Designing a small helical binder for the bacterial protein HU

The target is the histone-like DNA-binding protein HU of Acidomonas methanolica: MNTSDLIAQIAETTSRPKAEVKEILDAALDTIVAAAKKDEDVTLTGFGKFAVRHLAARTGRNPATGESIEIAATRKLAFTAGKGVKDALVLPKKPAKKAPATKKPPARKRA

The starting binder has 66 residues: SSYSKEEKQEMKNAHSELQSIMLDFADEMERRAREAGDEEGVRLAENLYDSFMEFDDEMKEIIDRL

Folding the sequences together gives this model.
């Protein structure tokens, strides 16, 4: 699925025009970048966090010449997936009442 | 242990579908920032792309250890 397909599915689910959905999605993406420029994190509860990390100024080397170069302090934008996303990507186990016996997986249910 | 190799591959396939959308978002952020002449926005979008790639590695490792 690509971004266009995602927009179409959201438009269908919400009964809204694709153009409106695209506009909202674009605004969300722009907002995340703008927040990062203000050192503000954006948390999508249940999905993850778009967080700003700061890298201090440092001295590096030009590997071709060996000369020292100064690397200015900078900001990085990083994504950290939330537990909800990680859990959603794992196949459902049997109901919790099926305690994970050491060697009794539900293998026959996969046949 | 709890999951077969086939089940783990199914989880990796589902993750890859999500990952594709996430990478498309980072690409779109970069493109929009570039169109706006926003050099810092371009760099931040590139950082995010790399972070999504790190998440991909993390998720595959988690699945392998299940």
């Amino acid at each position: 699925m690509n971004t266009s397909d995602l927009i179409a599915q959201i438009a269908e689910t919400t009964s809204r025009p694709k153009a409106e959905v695209k506009e909202i999605l674009d605004a969300a993406l722009d907002t995340i970048v703008a927040a990062a420029k203000k050192d503000e994190d954006v948390t999508l509860t249940g999905f993850g966090k778009f967080a700003v990390r700061h890298l201090a100024a440092r001295t590096g080397r030009n590997p071709a010449t060996g000369e020292s170069i100064e690397i200015a302090a900078t900001r990085k934008l990083a994504f950290t997936a939330g537990k909800g996303v990680k859990d959603a990507l794992v196949l459902p186990k049997k109901p919790a009442k099926k305690a994970p016996a050491t060697k009794k997986p539900p293998a026959r249910k996969r046949a | 242990s709890s999951y077969s190799k086939e089940e783990k591959q199914e989880m990796k396939n589902a993750h890859s579908e999500l990952q594709s959308i996430m990478l498309d978002f980072a690409d779109e952020m970069e493109r929009r920032a570039r169109e706006a002449g926003d050099e810092e926005g371009v760099r931040l979008a590139e950082n995010l792309y790399d972070s999504f790639m790190e998440f991909d590695d993390e998720m595959k490792e988690i699945i392998d250890r299940l």

The binder's two helices lie across a largely hydrophobic target surface, formed by helix residues such as Leu29 and Val33, the strand residues Phe47, Phe50, Leu77 and Phe79, and the stretch from Leu89 to Leu91. Charged target residues, including Asp26, Asp30 and Lys37, line its rim. All structures and binding effects described here are computed, not measured. Each step mutates the running best, initially the starting binder, and is compared with it.

1. What does Leu44→Phe/Phe55→Trp do to binding? Predicted binding is about the same, so neither mutation is kept. Both second-helix residues reach further: Phe44 adds target Ala36, Lys37 and Arg75, while Trp55 adds target Val85 and Leu89. Losses elsewhere, including binder Glu58's salt bridge to target Lys86, may offset this.

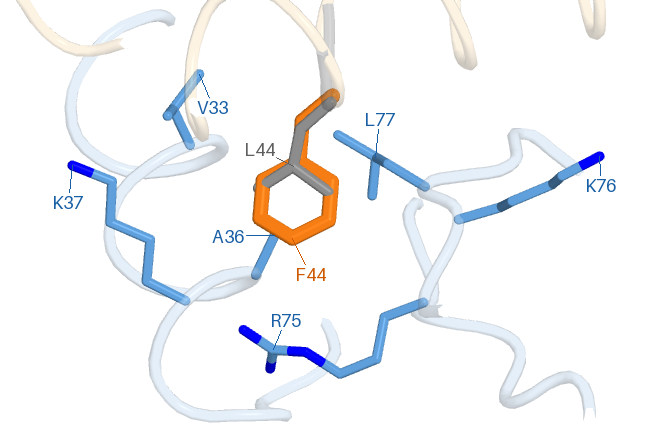
Leu44→Phe near target Ala36, Lys37 and Arg75 to Leu77, with the old side chain gray, the new one orange and the target's residues blue. Only one of the repeated predictions is pictured each time, with dashes for its possible hydrogen bonds; some don't hold up in repeat predictions, and the text doesn't count them.

2. Is His15→Phe/Leu18→Phe likely to hurt the interaction? Yes, it is predicted to hurt. In the first helix, Phe15 touches target Leu89 as histidine did, and Phe18 packs on target Phe47, Phe79, Val85 and Leu89, where leucine made little contact. However, binder Met22 trades target Phe79 for Phe47, and binder Phe52 loses target Phe50, suggesting that the added bulk displaces existing packing.

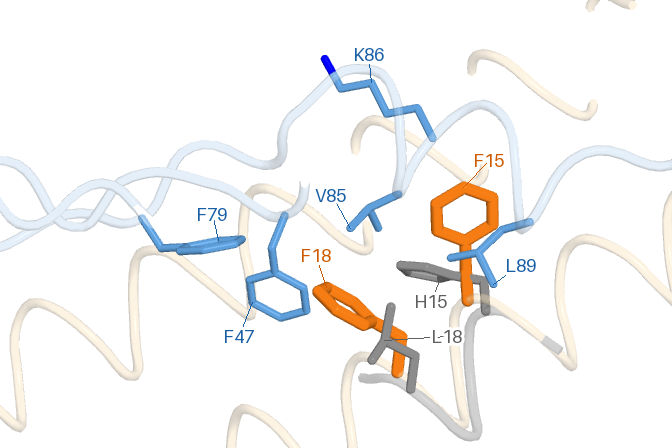
His15→Phe/Leu18→Phe with target Phe47, Phe79, Val85 and Leu89.

3. Could Ser2→Pro/Gln19→Leu give the binder a tighter hold? Yes, the modelled hold is tighter, and this becomes the running best. Pro2 packs on target Lys94, where serine had no steady contact, and binder Met22 gains target Phe47. Position 19 has no steady contact before or after. Proline may stiffen the binder's N-terminal end and leucine may favor the first helix, but their effects cannot be separated.

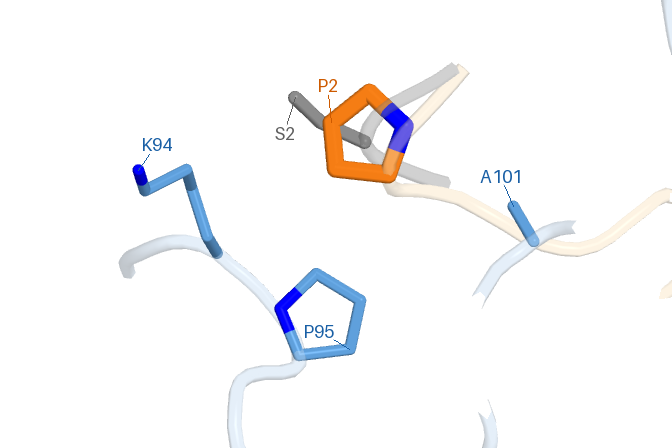
Ser2→Pro near target Lys94 and Pro95, with the old binder laid onto the new pose.

4. True or false: would Arg32→Tyr/Asp64→Gly boost affinity? False; predicted affinity falls sharply. Arg32, in the first helix, forms salt bridges with target Asp26 and Asp30, whereas neutral tyrosine only grazes Asp30. Position 64 makes no steady contact either way, though glycine could also destabilize the second helix.

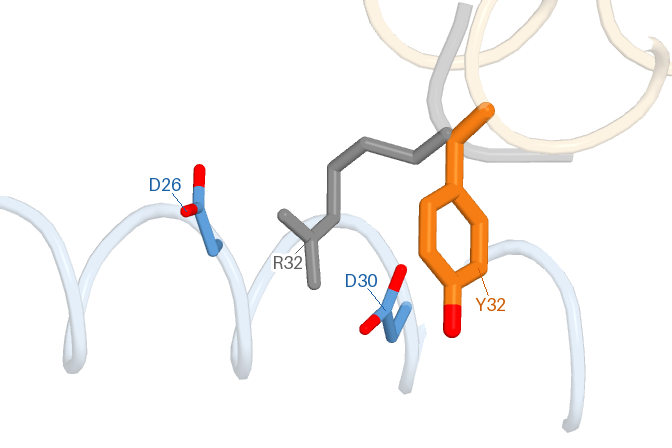
Arg32→Tyr with target Asp26 and Asp30.

5. How does Arg32→Lys/Leu48→Phe affect binding? Predicted binding is greatly reduced. Lys32 keeps both salt bridges. Phe48, in the second helix, keeps target Phe50, Leu77 and Phe79 and adds Ala78, but loses a backbone hydrogen bond to Leu77. Binder Phe52 also loses target Phe50. Crowding is possible, though the contacts do not explain so large a drop.

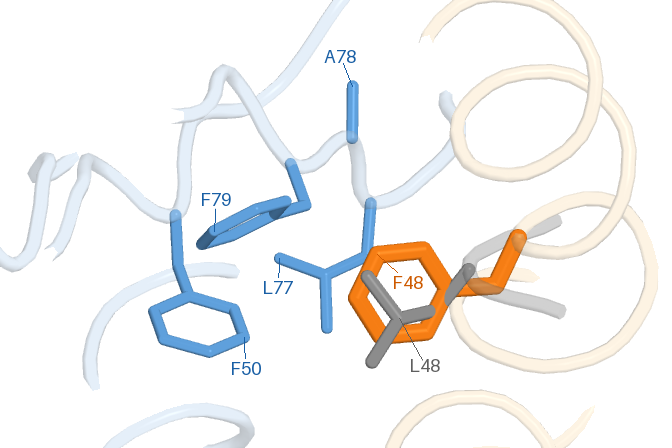
Leu48→Phe among target Phe50, Leu77, Ala78 and Phe79.

6. Is Phe55→Trp on its own likely to harm the interaction? Yes, the prediction is weaker binding. Phenylalanine packs on target Ala81, and tryptophan adds Phe79 and Val85, so the contacts give no clear reason. As in step 1, the larger ring touches more without a predicted gain.

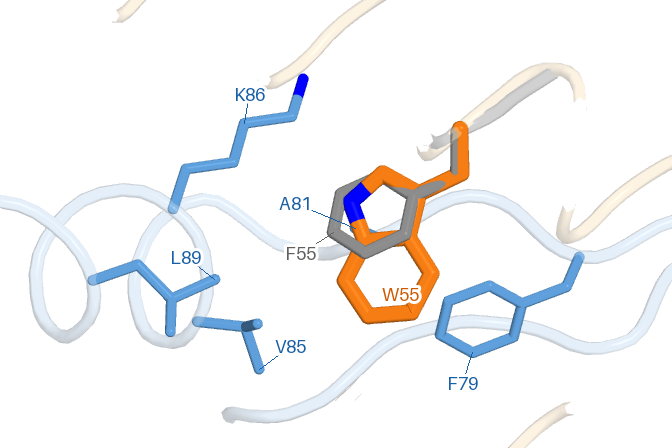
Phe55→Trp with target Phe79, Ala81 and Val85.

7. Could Pro2→Met/Gly41→Asn tighten the hold? No, the modelled hold is much looser. Met2 gives up proline's contact with target Lys94. Asn41 packs on target Val33 and hydrogen-bonds to Lys37, both of which glycine only brushed. Yet binder Leu44 loses target Lys76, and binder Leu48 loses its backbone bond to target Leu77, so the new side chain may nudge the second helix aside.

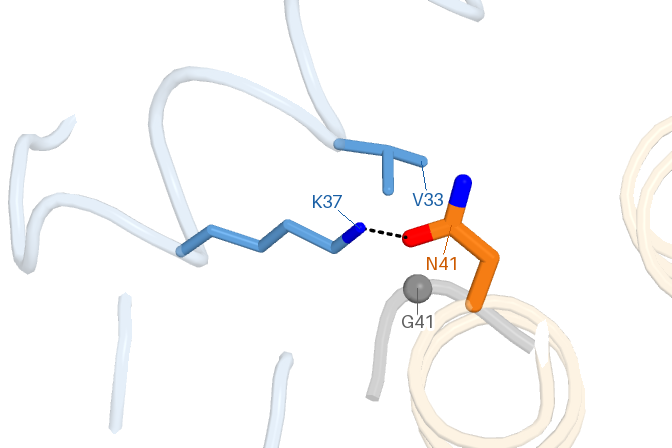
Gly41→Asn with target Val33 and Lys37.

8. True or false: would Met22→Ser raise affinity? False; computed affinity drops steeply. Met22 reaches from the first helix to target Phe47 and Phe79, while serine makes no steady contact. This lone mutation suggests that the aromatic patch needs a long, nonpolar partner.

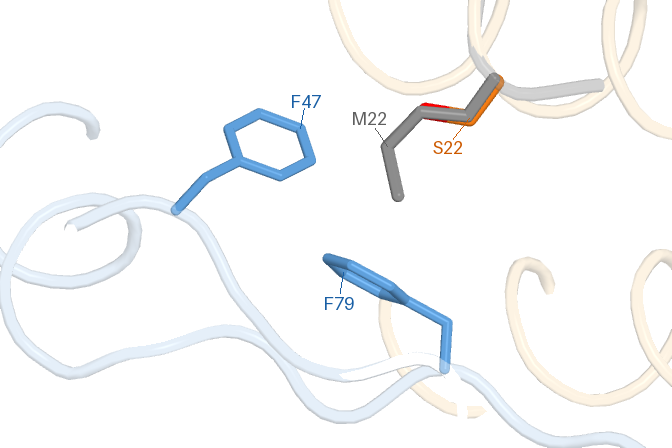
Met22→Ser with target Phe47 and Phe79.

9. What is the consequence of Asp24→Ser/Phe25→Met? Predicted binding is enhanced, making this the running best. Asp24 hydrogen-bonded to the backbone of target Thr3. Ser24 keeps that bond, adds further bonds to Thr3 and packs on target Asn2. Met25 keeps target Leu29 but gives up Leu6, and binder Ile21 gains a backbone bond to target Met1. The smaller pair may let the target's N-terminus settle against the first helix.

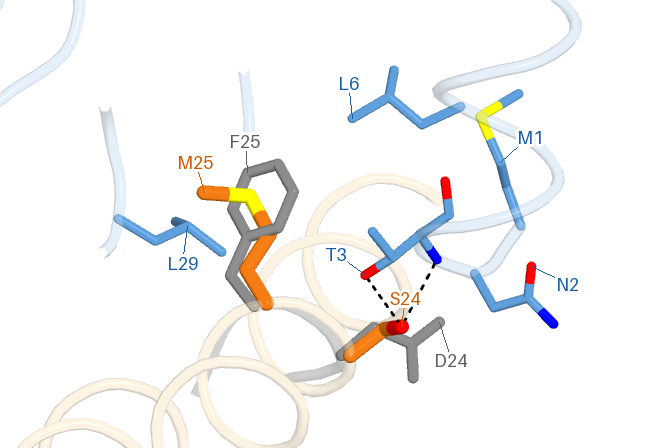
Asp24→Ser/Phe25→Met with target Met1, Asn2, Thr3, Leu6 and Leu29.

10. Would Tyr3→Ser/Glu28→Leu be expected to hurt? Yes, it probably weakens the interaction. Leu28 removes a negative charge near target Asp26 and adds packing on target Thr3. Ser3, however, loses tyrosine's contacts with target Leu91 and Lys93, and binder Glu7, Glu10 and Met11 all let go of Leu91. The loss of this cluster plausibly outweighs any relief of repulsion.

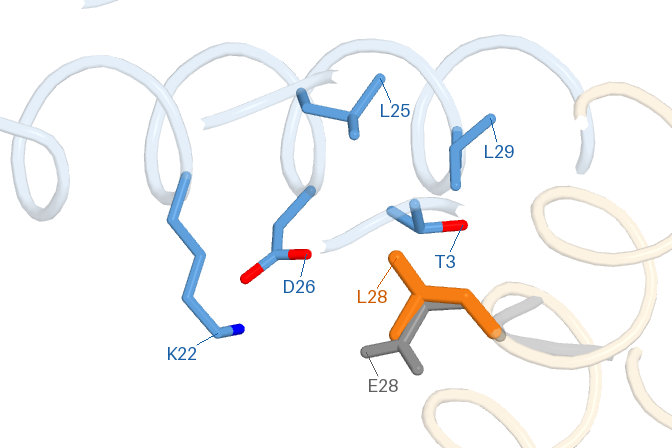
Glu28→Leu with target Thr3, Asp26 and Leu29.

11. Could Ser16→Asn give a tighter hold? Yes, a tighter hold is predicted, and the mutation joins the running best. Neither residue makes steady target contact from this first-helix position. Neighboring binder His15 regains its packing on target Leu89, so the effect may be indirect.

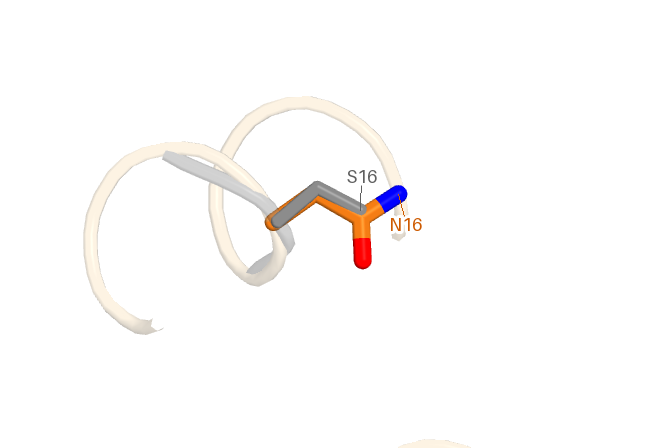
Ser16→Asn, with no target residue close enough to be drawn.

12. True or false: would Met22→Ala/Leu48→Ile improve affinity? False; predicted affinity is far lower. Ala22 loses target Phe47 and Phe79, and Ile48 trades Phe79 for target Ala78. Both helices thus lose a contact with Phe79. Alanine, like serine in step 8, seems too short, although the branched isoleucine may contribute.

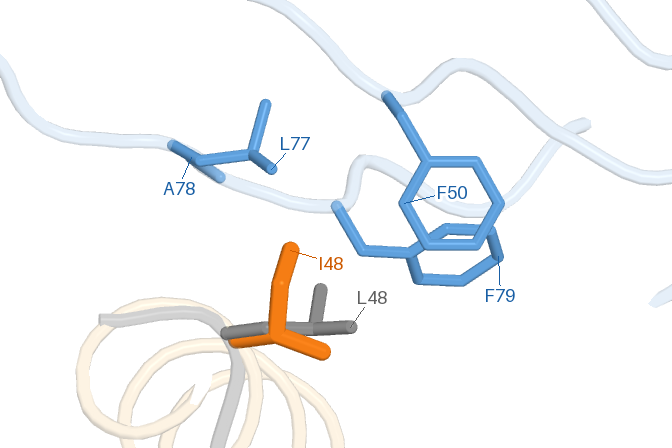
Leu48→Ile with target Phe50, Leu77, Ala78 and Phe79, the old binder laid onto the new pose.

13. What does Ile21→Phe/Arg43→Asn mean for binding? Modelled binding is reduced. Phe21 keeps the backbone bond to target Met1 but shifts its packing from Met1 to target Leu6. In the second helix, Asn43 appears too short to keep arginine's hydrogen bond to the backbone of target Arg75. Either change could be responsible.

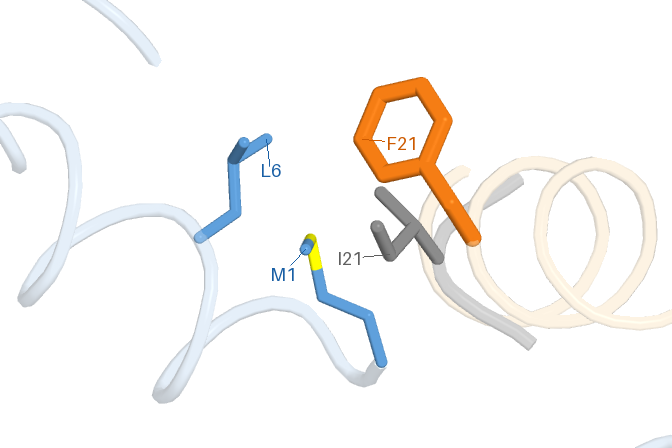
Ile21→Phe with target Met1 and Leu6.

14. Is Met11→Ser likely to hurt the interaction? Yes, weaker binding is expected. Methionine packs on target Val90 and Leu91, whereas serine hydrogen-bonds to the backbone of Leu89 and Val90. Binder Tyr3 also loses its bond to target Leu91. Polar bonds apparently cannot replace nonpolar packing on this loop.

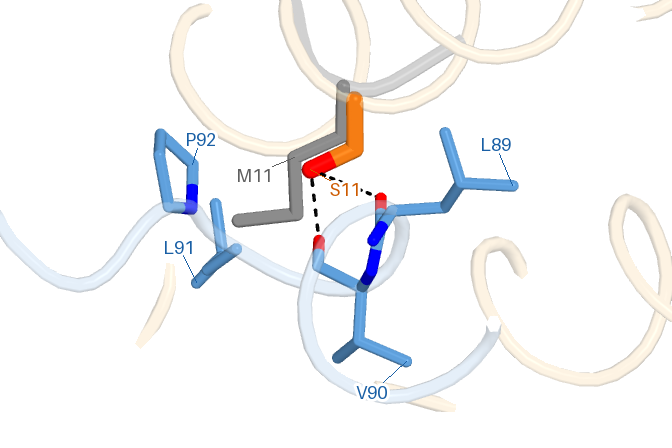
Met11→Ser with target Leu89, Val90 and Leu91.

15. Could Leu44→Ser/Leu66→His strengthen the hold? No, the predicted hold is looser. Ser44 still touches target Leu77, though it offers less nonpolar surface. At the binder's C-terminus, His66 keeps target Val90 and adds Lys93 and a bond to Leu91's backbone, while binder Tyr3 loses its own bond there. The new contacts may simply replace old ones.

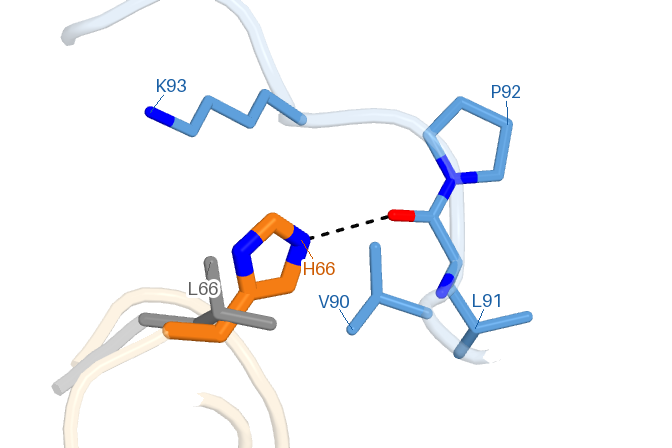
Leu66→His with target Val90, Leu91 and Lys93.

16. True or false: would Ser24→Asp/Met29→Leu boost affinity? False; computed affinity goes down. Asp24 still hydrogen-bonds to target Thr3, but loses the bond from its own backbone and the packing on target Asn2. Binder Leu29 keeps target Leu29 and Val33 but misses Ile32, which the longer methionine reached. Both losses may matter.

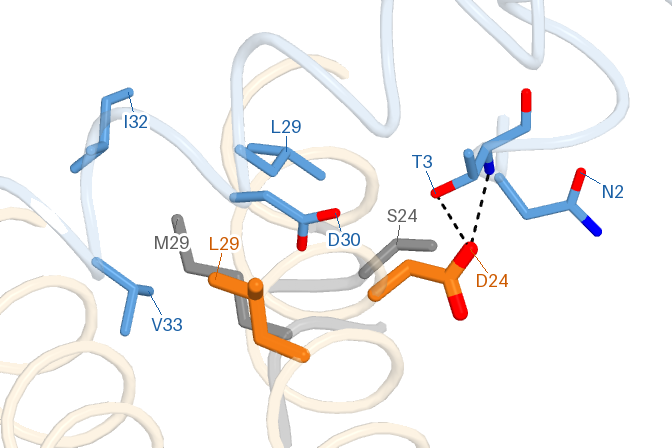
Ser24→Asp/Met29→Leu with target Asn2, Thr3, Leu29, Ile32 and Val33.

17. How does binding respond to Glu7→Arg/Ser24→Tyr? It is predicted to weaken greatly. Tyr24 packs on target Thr3 but makes none of serine's hydrogen bonds. Arg7 loses glutamate's packing on target Leu91, and binder Tyr3 and Glu10 lose contacts there too. Disturbing two separate regions may explain the size of the drop.

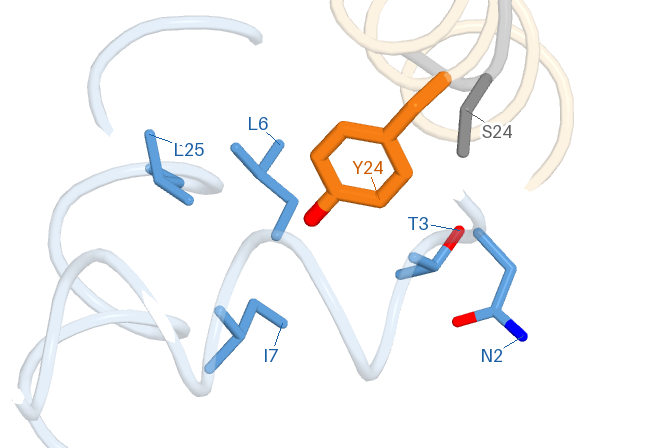
Ser24→Tyr with target Asn2, Thr3 and Leu6.

18. Is Ser24→Arg/Phe52→Leu likely to do harm? Yes, the modelled interaction weakens. Arg24 keeps target Asn2 but loses the bonds to Thr3. In the second helix, Leu52 keeps target Phe79 but no longer reaches Phe50. Serine again seems the better fit at 24, though no step tests that position alone.

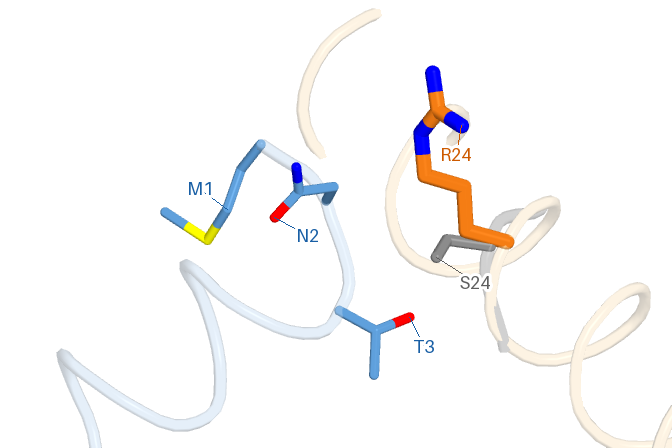
Ser24→Arg with target Met1, Asn2 and Thr3.

19. Could Met22→Trp/Ser51→Ile give a tighter hold? No, the prediction is far worse, with no reliable bound arrangement from which to read contacts. Previously, Met22 packed on target Phe47 and Phe79, while Ser51 touched target Ala78 and bonded to Phe79's backbone. Isoleucine lacks serine's hydroxyl, and either larger residue might crowd the site.

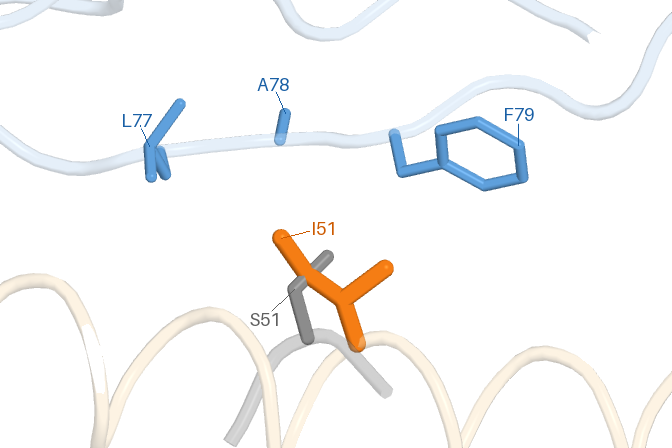
Ser51→Ile with target Leu77, Ala78 and Phe79.

The overall best is the design from step 11, carrying Ser2→Pro/Ser16→Asn/Gln19→Leu/Asp24→Ser/Phe25→Met. It is predicted to bind far better than the starting binder, with a confidently modelled interface. Its sequence is: SPYSKEEKQEMKNAHNELLSIMLSMADEMERRAREAGDEEGVRLAENLYDSFMEFDDEMKEIIDRL

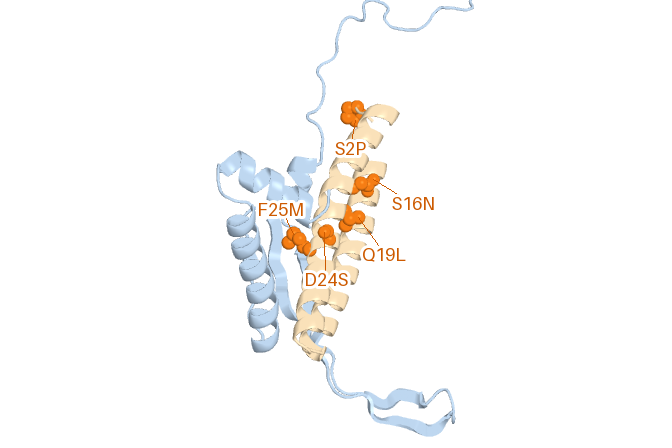
The final complex, with the target pale blue, the binder pale orange and side chains that differ from the start as orange spheres.

For this target, the predictions favor a nonpolar core of well-matched side chains. Binder Met22, Leu48 and Phe52 cover target Phe47, Phe50 and Phe79, while binder Met25 and Met29 cover the helix around target Leu29. Binder Met11 and Tyr3 hold the loop around target Leu91. Single mutations directly support the two methionines at 11 and 22, and phenylalanine over tryptophan at 55; the other core preferences rest on paired changes.

At the edges, the predictions favor small hydrogen-bonding residues facing the target backbone, with binder Ser24 at target Thr3 and binder Ser51 at target Phe79. They also favor keeping binder Arg32 opposite target Asp26 and Asp30, and binder Asn16 just outside the interface. They argue against shortening the core methionines, adding bulk at binder positions 24 or 41, and introducing large aromatics merely to touch more of the target.